# A nanobody against a DUF4258 domain-containing protein

The target is a DUF4258 domain-containing protein from Candidatus Methanoperedens nitroreducens.

Target sequence: MDFDCSQHAEMKLKERKISKSEAEDIIKNPESVFLDIETGNLVAVGERKSRPGHRLIIVYSSGERIKLITVIDTSRMEIIKMREKRGRWVRIK

Starting nanobody, numbered sequentially along the chain: QVQLQESGGGLVQPGGSLRLSCAASGTTIIYITMGWYRQAPGKERELVASIGFLSNAKYAESVEGRFTISRDNVKNTLYLQMNSLKPEDTAMYYCRDRLSGSWGQGTQVTVSS

Folding the sequences together gives this model.
């Protein structure tokens, strides 16, 4: 792994017991990808293999280095649909 | 498993040009930071150019204005266009996936008068 995490992302990974390798796997082969037009961050979404029925939502930036901003573990897709409907997250995959 | 395969190196005269390619599999390179590195004999591997999302490229001072990093979404391939080559550019060139930290096997560039 060759990426950084914000303090917020480290806290979320610990709280949800998500490994950094789980986050890497989602970014590597995402089910979907969005651009957050307000921040310029990328949003990768994929299945959490260690917790069936759940998805991981990985918010990250891809500048000189990759940095995880936050992580969300959810069994509901309404969060993604609402942000896409409001036009903040634009689907790019 | 991420796999990176460089190609396009060779022997070229000073002032010449080469285009390096890095074919990637197991990752989608347009959504992550990619980089080109080089290692001359007896030296440490150094960053030459990097590119993140939205094509925000950065270059080592020694190559700025001569080298251009780019990528092709369809081919999932990273490129390095090298113009105005100098003997000092002689090195093994490697591409790197800055998500996993994976390296390619390298391609040799030799600039010789």
């Amino acid at each position: 792994m060759d990426f950084d995490c914000s303090q917020h992302a480290e806290m979320k990974l610990k709280e949800r017991k998500i490994s950094k390798s789980e986050a890497e796997d989602i970014i590597k082969n995402p089910e979907s990808v969005f651009l957050d037009i307000e921040t310029g961050n990328l949003v990768a979404v994929g299945e959490r293999k260690s917790r069936p029925g759940h998805r991981l939502i990985i918010v990250y930036s891809s500048g000189e280095r990759i940095k995880l901003i936050t992580v969300i573990d959810t069994s509901r897709m309404e969060i993604i649909k609402m942000r896409e409907k409001r036009g903040r997250w634009v689907r790019i995959k | 498993q991420v796999q990176l395969q460089e190609s396009g190196g060779g022997l070229v005269q000073p002032g010449g040009s080469l285009r390096l390619s890095c074919a990637a599999s197991g990752t989608t390179i347009i959504y992550i930071t990619m980089g080109w590195y080089r290692q001359a004999p007896g030296k440490e591997r150094e960053l030459v150019a990097s590119i993140g999302f939205l094509s925000n490229a950065k270059y080592a001072e020694s190559v700025e204005g001569r080298f251009t990093i780019s990528r092709d979404n369809v081919k999932n391939t990273l490129y390095l266009q090298m113009n105005s080559l100098k003997p000092e550019d002689t090195a093994m060139y490697y591409c790197r996936d800055r998500l996993s930290g994976s390296w390619g096997q390298g391609t040799q560039v030799t600039v010789s008068s």

All structures and binding effects described here are inferred by computation, not measured.

## CDR3 and the target's helical patch

The first step, L99Q in the nanobody's CDR3, ranks far worse than the starting design. L99 lies against target F3, E24, I27, K28 and I66, and its backbone hydrogen-bonds to that of target D2. The variant has no reliable pose, perhaps because a polar amide suits this largely nonpolar contact poorly.

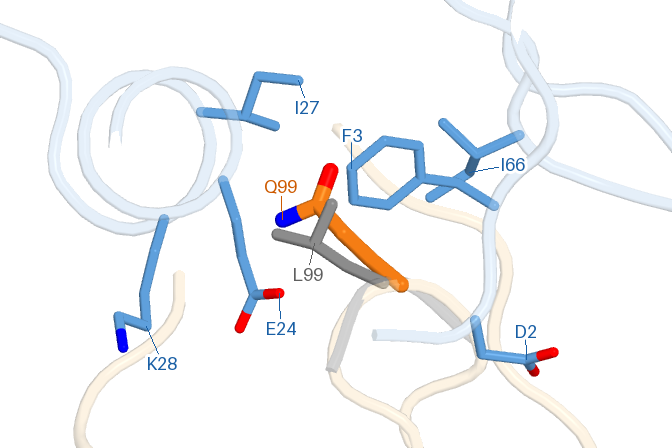
L99Q overlaid on the earlier pose, with the old side chain gray, the new one orange, and target D2, F3, E24, I27, K28 and I66 blue. Throughout, dashed lines are the polar contacts of just the one model drawn; the text goes by what most predictions agree on, which may be fewer bonds.

R98F/L99F brings a large predicted loss. Binder R98 forms a salt bridge with target D2, though it also sits near the like-charged target R65. The swaps remove that charge and put two rings side by side, and the complex is no longer modelled convincingly. Crowding is plausible, but this step cannot separate the two changes.

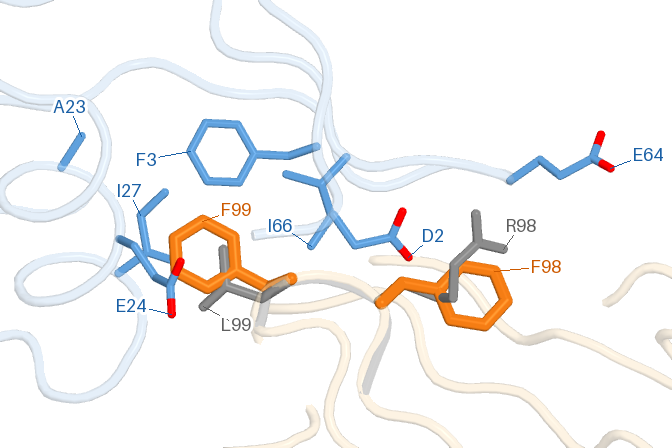
R98F/L99F overlaid on the earlier pose, near target D2, F3, I27 and I66.

## The loops around target S62 and the N-terminus

With F53M/S100T, the design ranks much lower. F53, in the binder's CDR2, rests on target L42 and I92 and pairs its backbone with target S62, while binder S100 makes a backbone hydrogen bond to target M1. Methionine gives up the flat ring and threonine adds a branch beside the backbone. Without a dependable pose, either could be responsible.

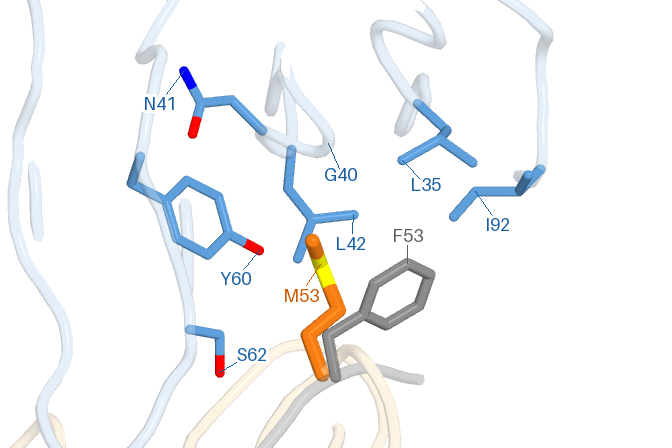
F53M overlaid on the earlier pose, beside target L35, L42, S62 and I92.

The predicted effect of T33V/R98Y is strongly negative. In CDR1, T33 hydrogen-bonds to target S62 and the G63 backbone and leans against E64 and I66. Valine keeps the shape but lacks the hydroxyl, and tyrosine at binder position 98 cannot form a salt bridge. The new contacts are uncertain, as is each swap's share of the loss.

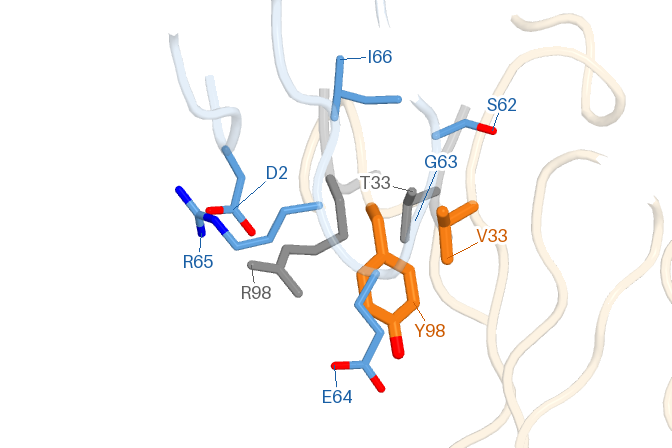
T33V/R98Y with target D2 and the stretch from S62 to I66.

G26A/G52R is far inferior by the score. Binder G26 only grazes target K28, and binder G52 does the same at target S62 and G63. These faint contacts do not explain why a clear pose is lost, although glycine may permit a loop shape or a close approach that other residues hinder.

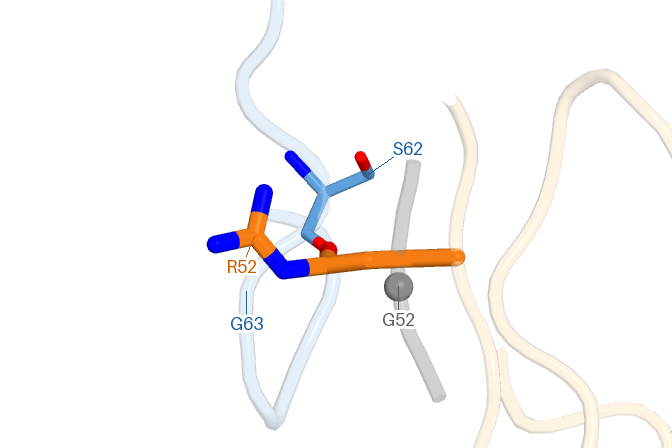
G52R next to target S62 and G63.

F53L/S100V ranks far worse and leaves the nanobody's placement uncertain. Leucine is still hydrophobic but may cover target L42 and I92 less well than the ring does. Valine could in principle keep the backbone bond to target M1, though its branching may disturb CDR3.

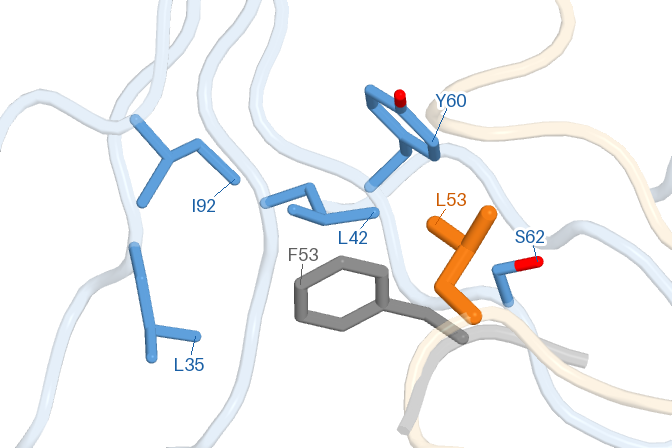
F53L overlaid on the earlier pose, among target L35, L42, Y60, S62 and I92.

## The hydrophobic contacts

The single swap F53Y gives a large predicted loss. It adds just a hydroxyl to the ring that meets target L42 and I92, yet no trustworthy pose remains. The site probably lacks either room or a hydrogen-bond partner for a polar tip.

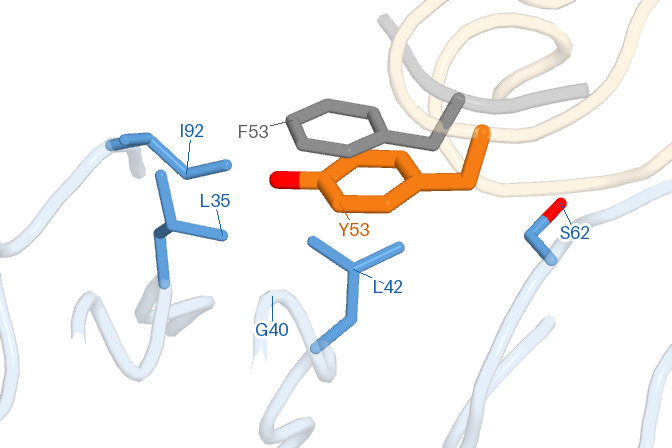
F53Y overlaid on the earlier pose, near target L35, G40, L42 and I92.

On its own, L99F ranks far lower, again without a settled pose. This swap is therefore damaging even when binder R98 is kept. The patch around target F3, I27 and I66 seems to select for shape as well as hydrophobicity, and a rigid ring may be too bulky.

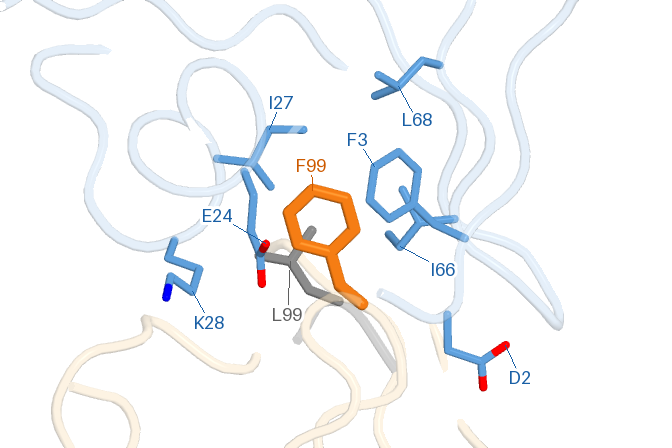
L99F among target F3, E24, I27, K28, I66 and L68.

For F53S, the predicted effect is sharply negative. The variant cannot be placed reliably, and a small polar serine would be expected to forfeit most of the packing against target L42 and I92. The starting design is still the current lead.

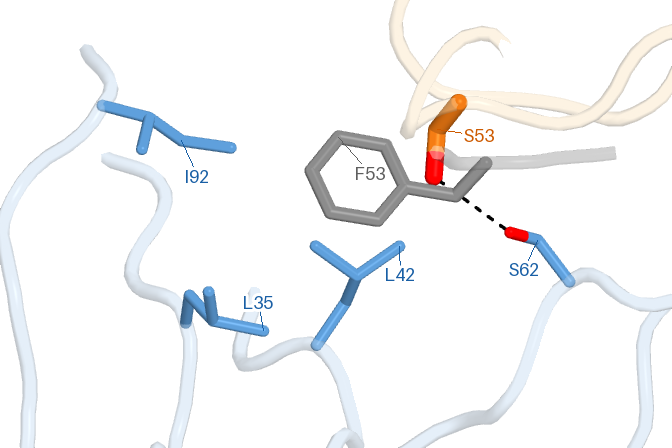
F53S with target L35, L42, S62 and I92.

Y31F ranks better and becomes the current lead. In CDR1, Y31 lies against target V33, I92 and K93, with a hydrogen bond from its backbone to target Y60 and another from its hydroxyl to the I92 backbone. F31 keeps everything except the hydroxyl's bond. That bond may not have repaid the cost of taking a polar group out of water.

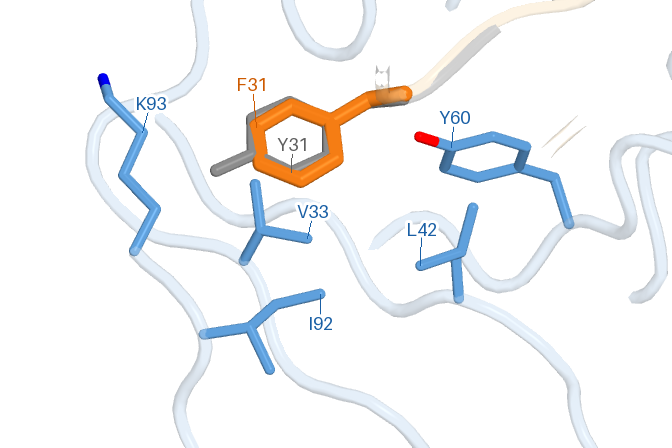
Y31F against target V33, L42, Y60, I92 and K93.

## CDR1, CDR3 and the polar rim

Added to the F31 design, G26Y/S100K is inferior by the score, and by a wide margin. A large ring replaces the glycine that skims target K28, and a long, charged side chain replaces the serine whose backbone bonds to target M1. No credible complex emerges to show which matters more.

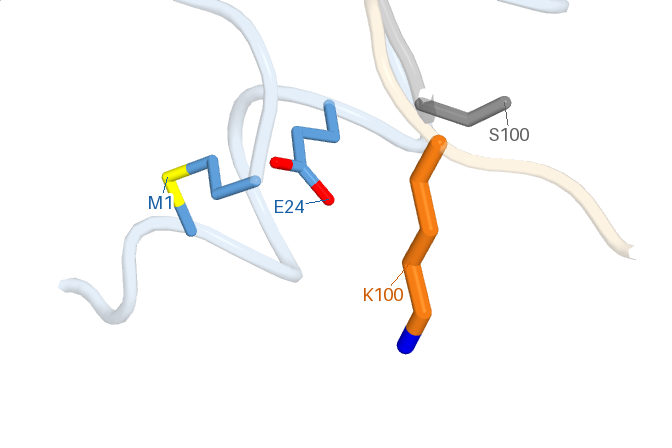
S100K near target M1 and E24.

T33S ranks much worse than the current lead. Serine retains a hydroxyl that could bond to target S62 and G63, but the pose becomes unreliable nonetheless. Threonine's methyl group probably contributes, by packing near target E64 and I66 or by holding the hydroxyl in position.

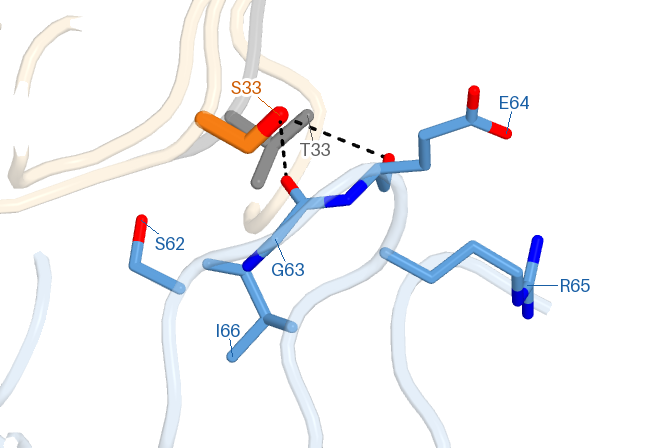
T33S beside target S62, G63, E64, R65 and I66.

A large predicted loss follows from T33Y/R98K. Lysine preserves the positive charge facing target D2, whereas tyrosine is much bigger than the threonine tucked against target S62 to I66. That makes binder position 33 the likelier cause, though a double swap with no clear pose cannot establish it.

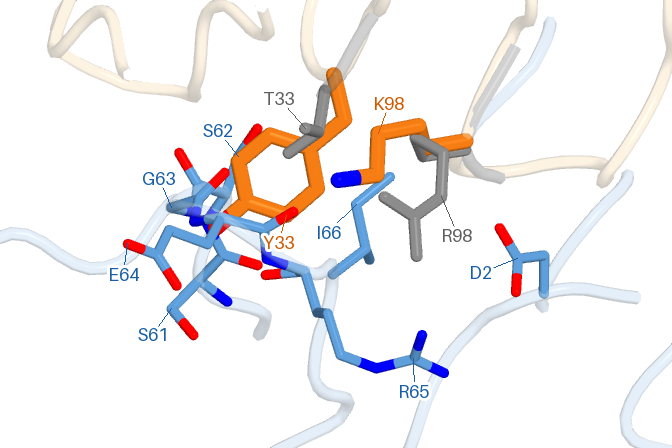
T33Y/R98K overlaid on the earlier pose, with target D2 and S61 through I66.

L99V ranks far lower and yields no well-defined complex. Valine is nonpolar but shorter, and may not reach across target F3, I27 and I66. Taken with the glutamine and phenylalanine results, this suggests that the site needs both leucine's shape and its hydrophobicity.

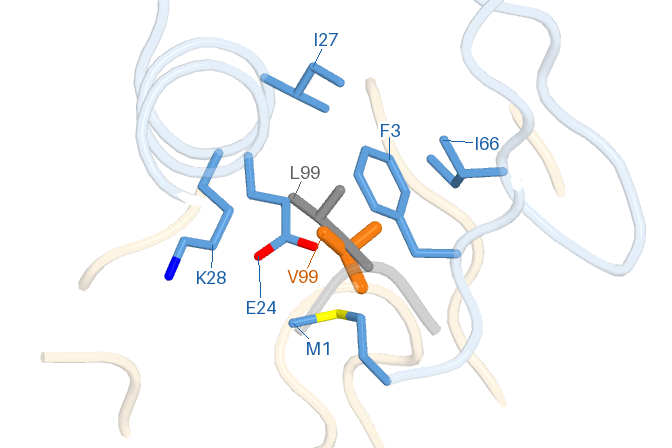
L99V with target M1, F3, E24, I27, K28 and I66.

The predicted effect of G26S/T27S is heavily negative. In the current lead, both binder residues only brush target K28, so the contacts do not account for the loss of a reliable pose. A change in CDR1 conformation is one possibility.

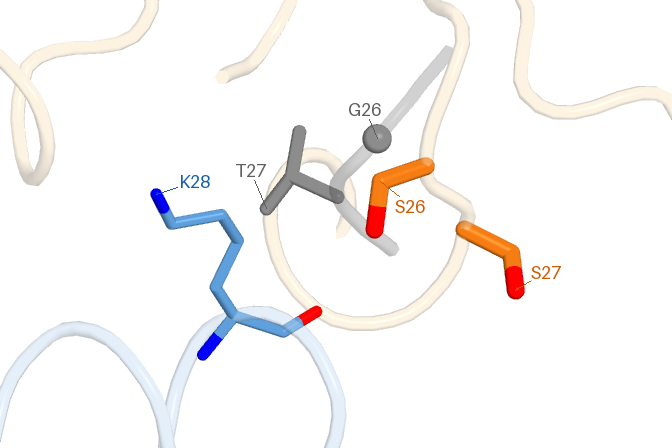
G26S/T27S overlaid on the earlier pose, next to target K28.

T28D/R98G gives a predicted gain and is carried forward with F31. Binder T28 scarcely meets target K28, whereas D28 forms a salt bridge with target K93, and the neighbouring binder T27 gains a hydrogen bond to the backbone of target K28. In CDR3, G98 gives up the salt bridge to target D2 and makes only glancing contact with D2, F3 and I66. It also removes a positive charge from beside target R65, while binder R96 still pairs with D2. Better charge matching is a reasonable explanation, but neither swap is tested alone.

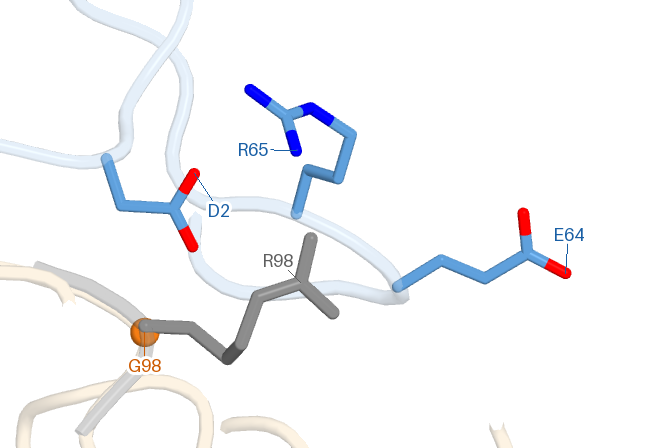
R98G near target D2, E64 and R65.

## The whole interface

The best design carries T28D/Y31F/R98G. It ranks far better than the start, and its interface is predicted with moderate confidence.

Final sequence: QVQLQESGGGLVQPGGSLRLSCAASGTDIIFITMGWYRQAPGKERELVASIGFLSNAKYAESVEGRFTISRDNVKNTLYLQMNSLKPEDTAMYYCRDGLSGSWGQGTQVTVSS

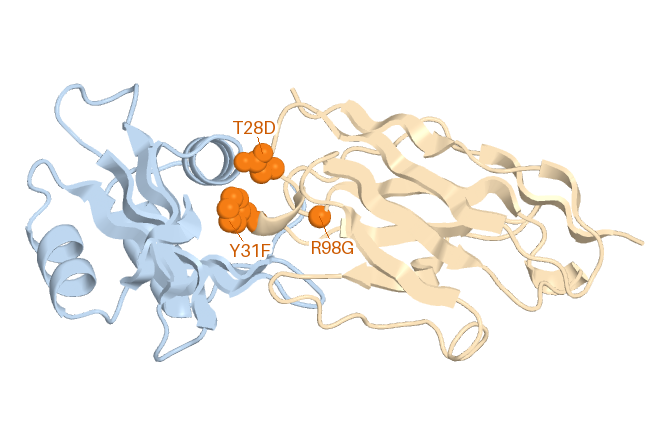
The final complex, with the target pale blue, the binder pale orange and the side chains that differ from the start as orange spheres.

The predictions favor three nonpolar anchors on the binder: phenylalanine at 31 against target V33 and I92, phenylalanine at 53 against target L42 and I92, and leucine at 99 against target F3, I27 and I66. They also favor threonine at 33, which combines hydrogen bonds to target S62 and G63 with compact packing. Around these anchors, the best model pairs binder D28 with target K93 and binder R96 with target D2. Binder position 98 can do without arginine, at least when glycine there accompanies D28.

The same predictions argue against a hydroxyl on either anchor ring, serine at binder position 33 or 53, and a polar, shorter or aromatic replacement for L99. Swaps at binder G26, T27, G52 and S100 appear only in pairs that rank far worse, so their individual roles are unresolved and the original residues are the safer choice.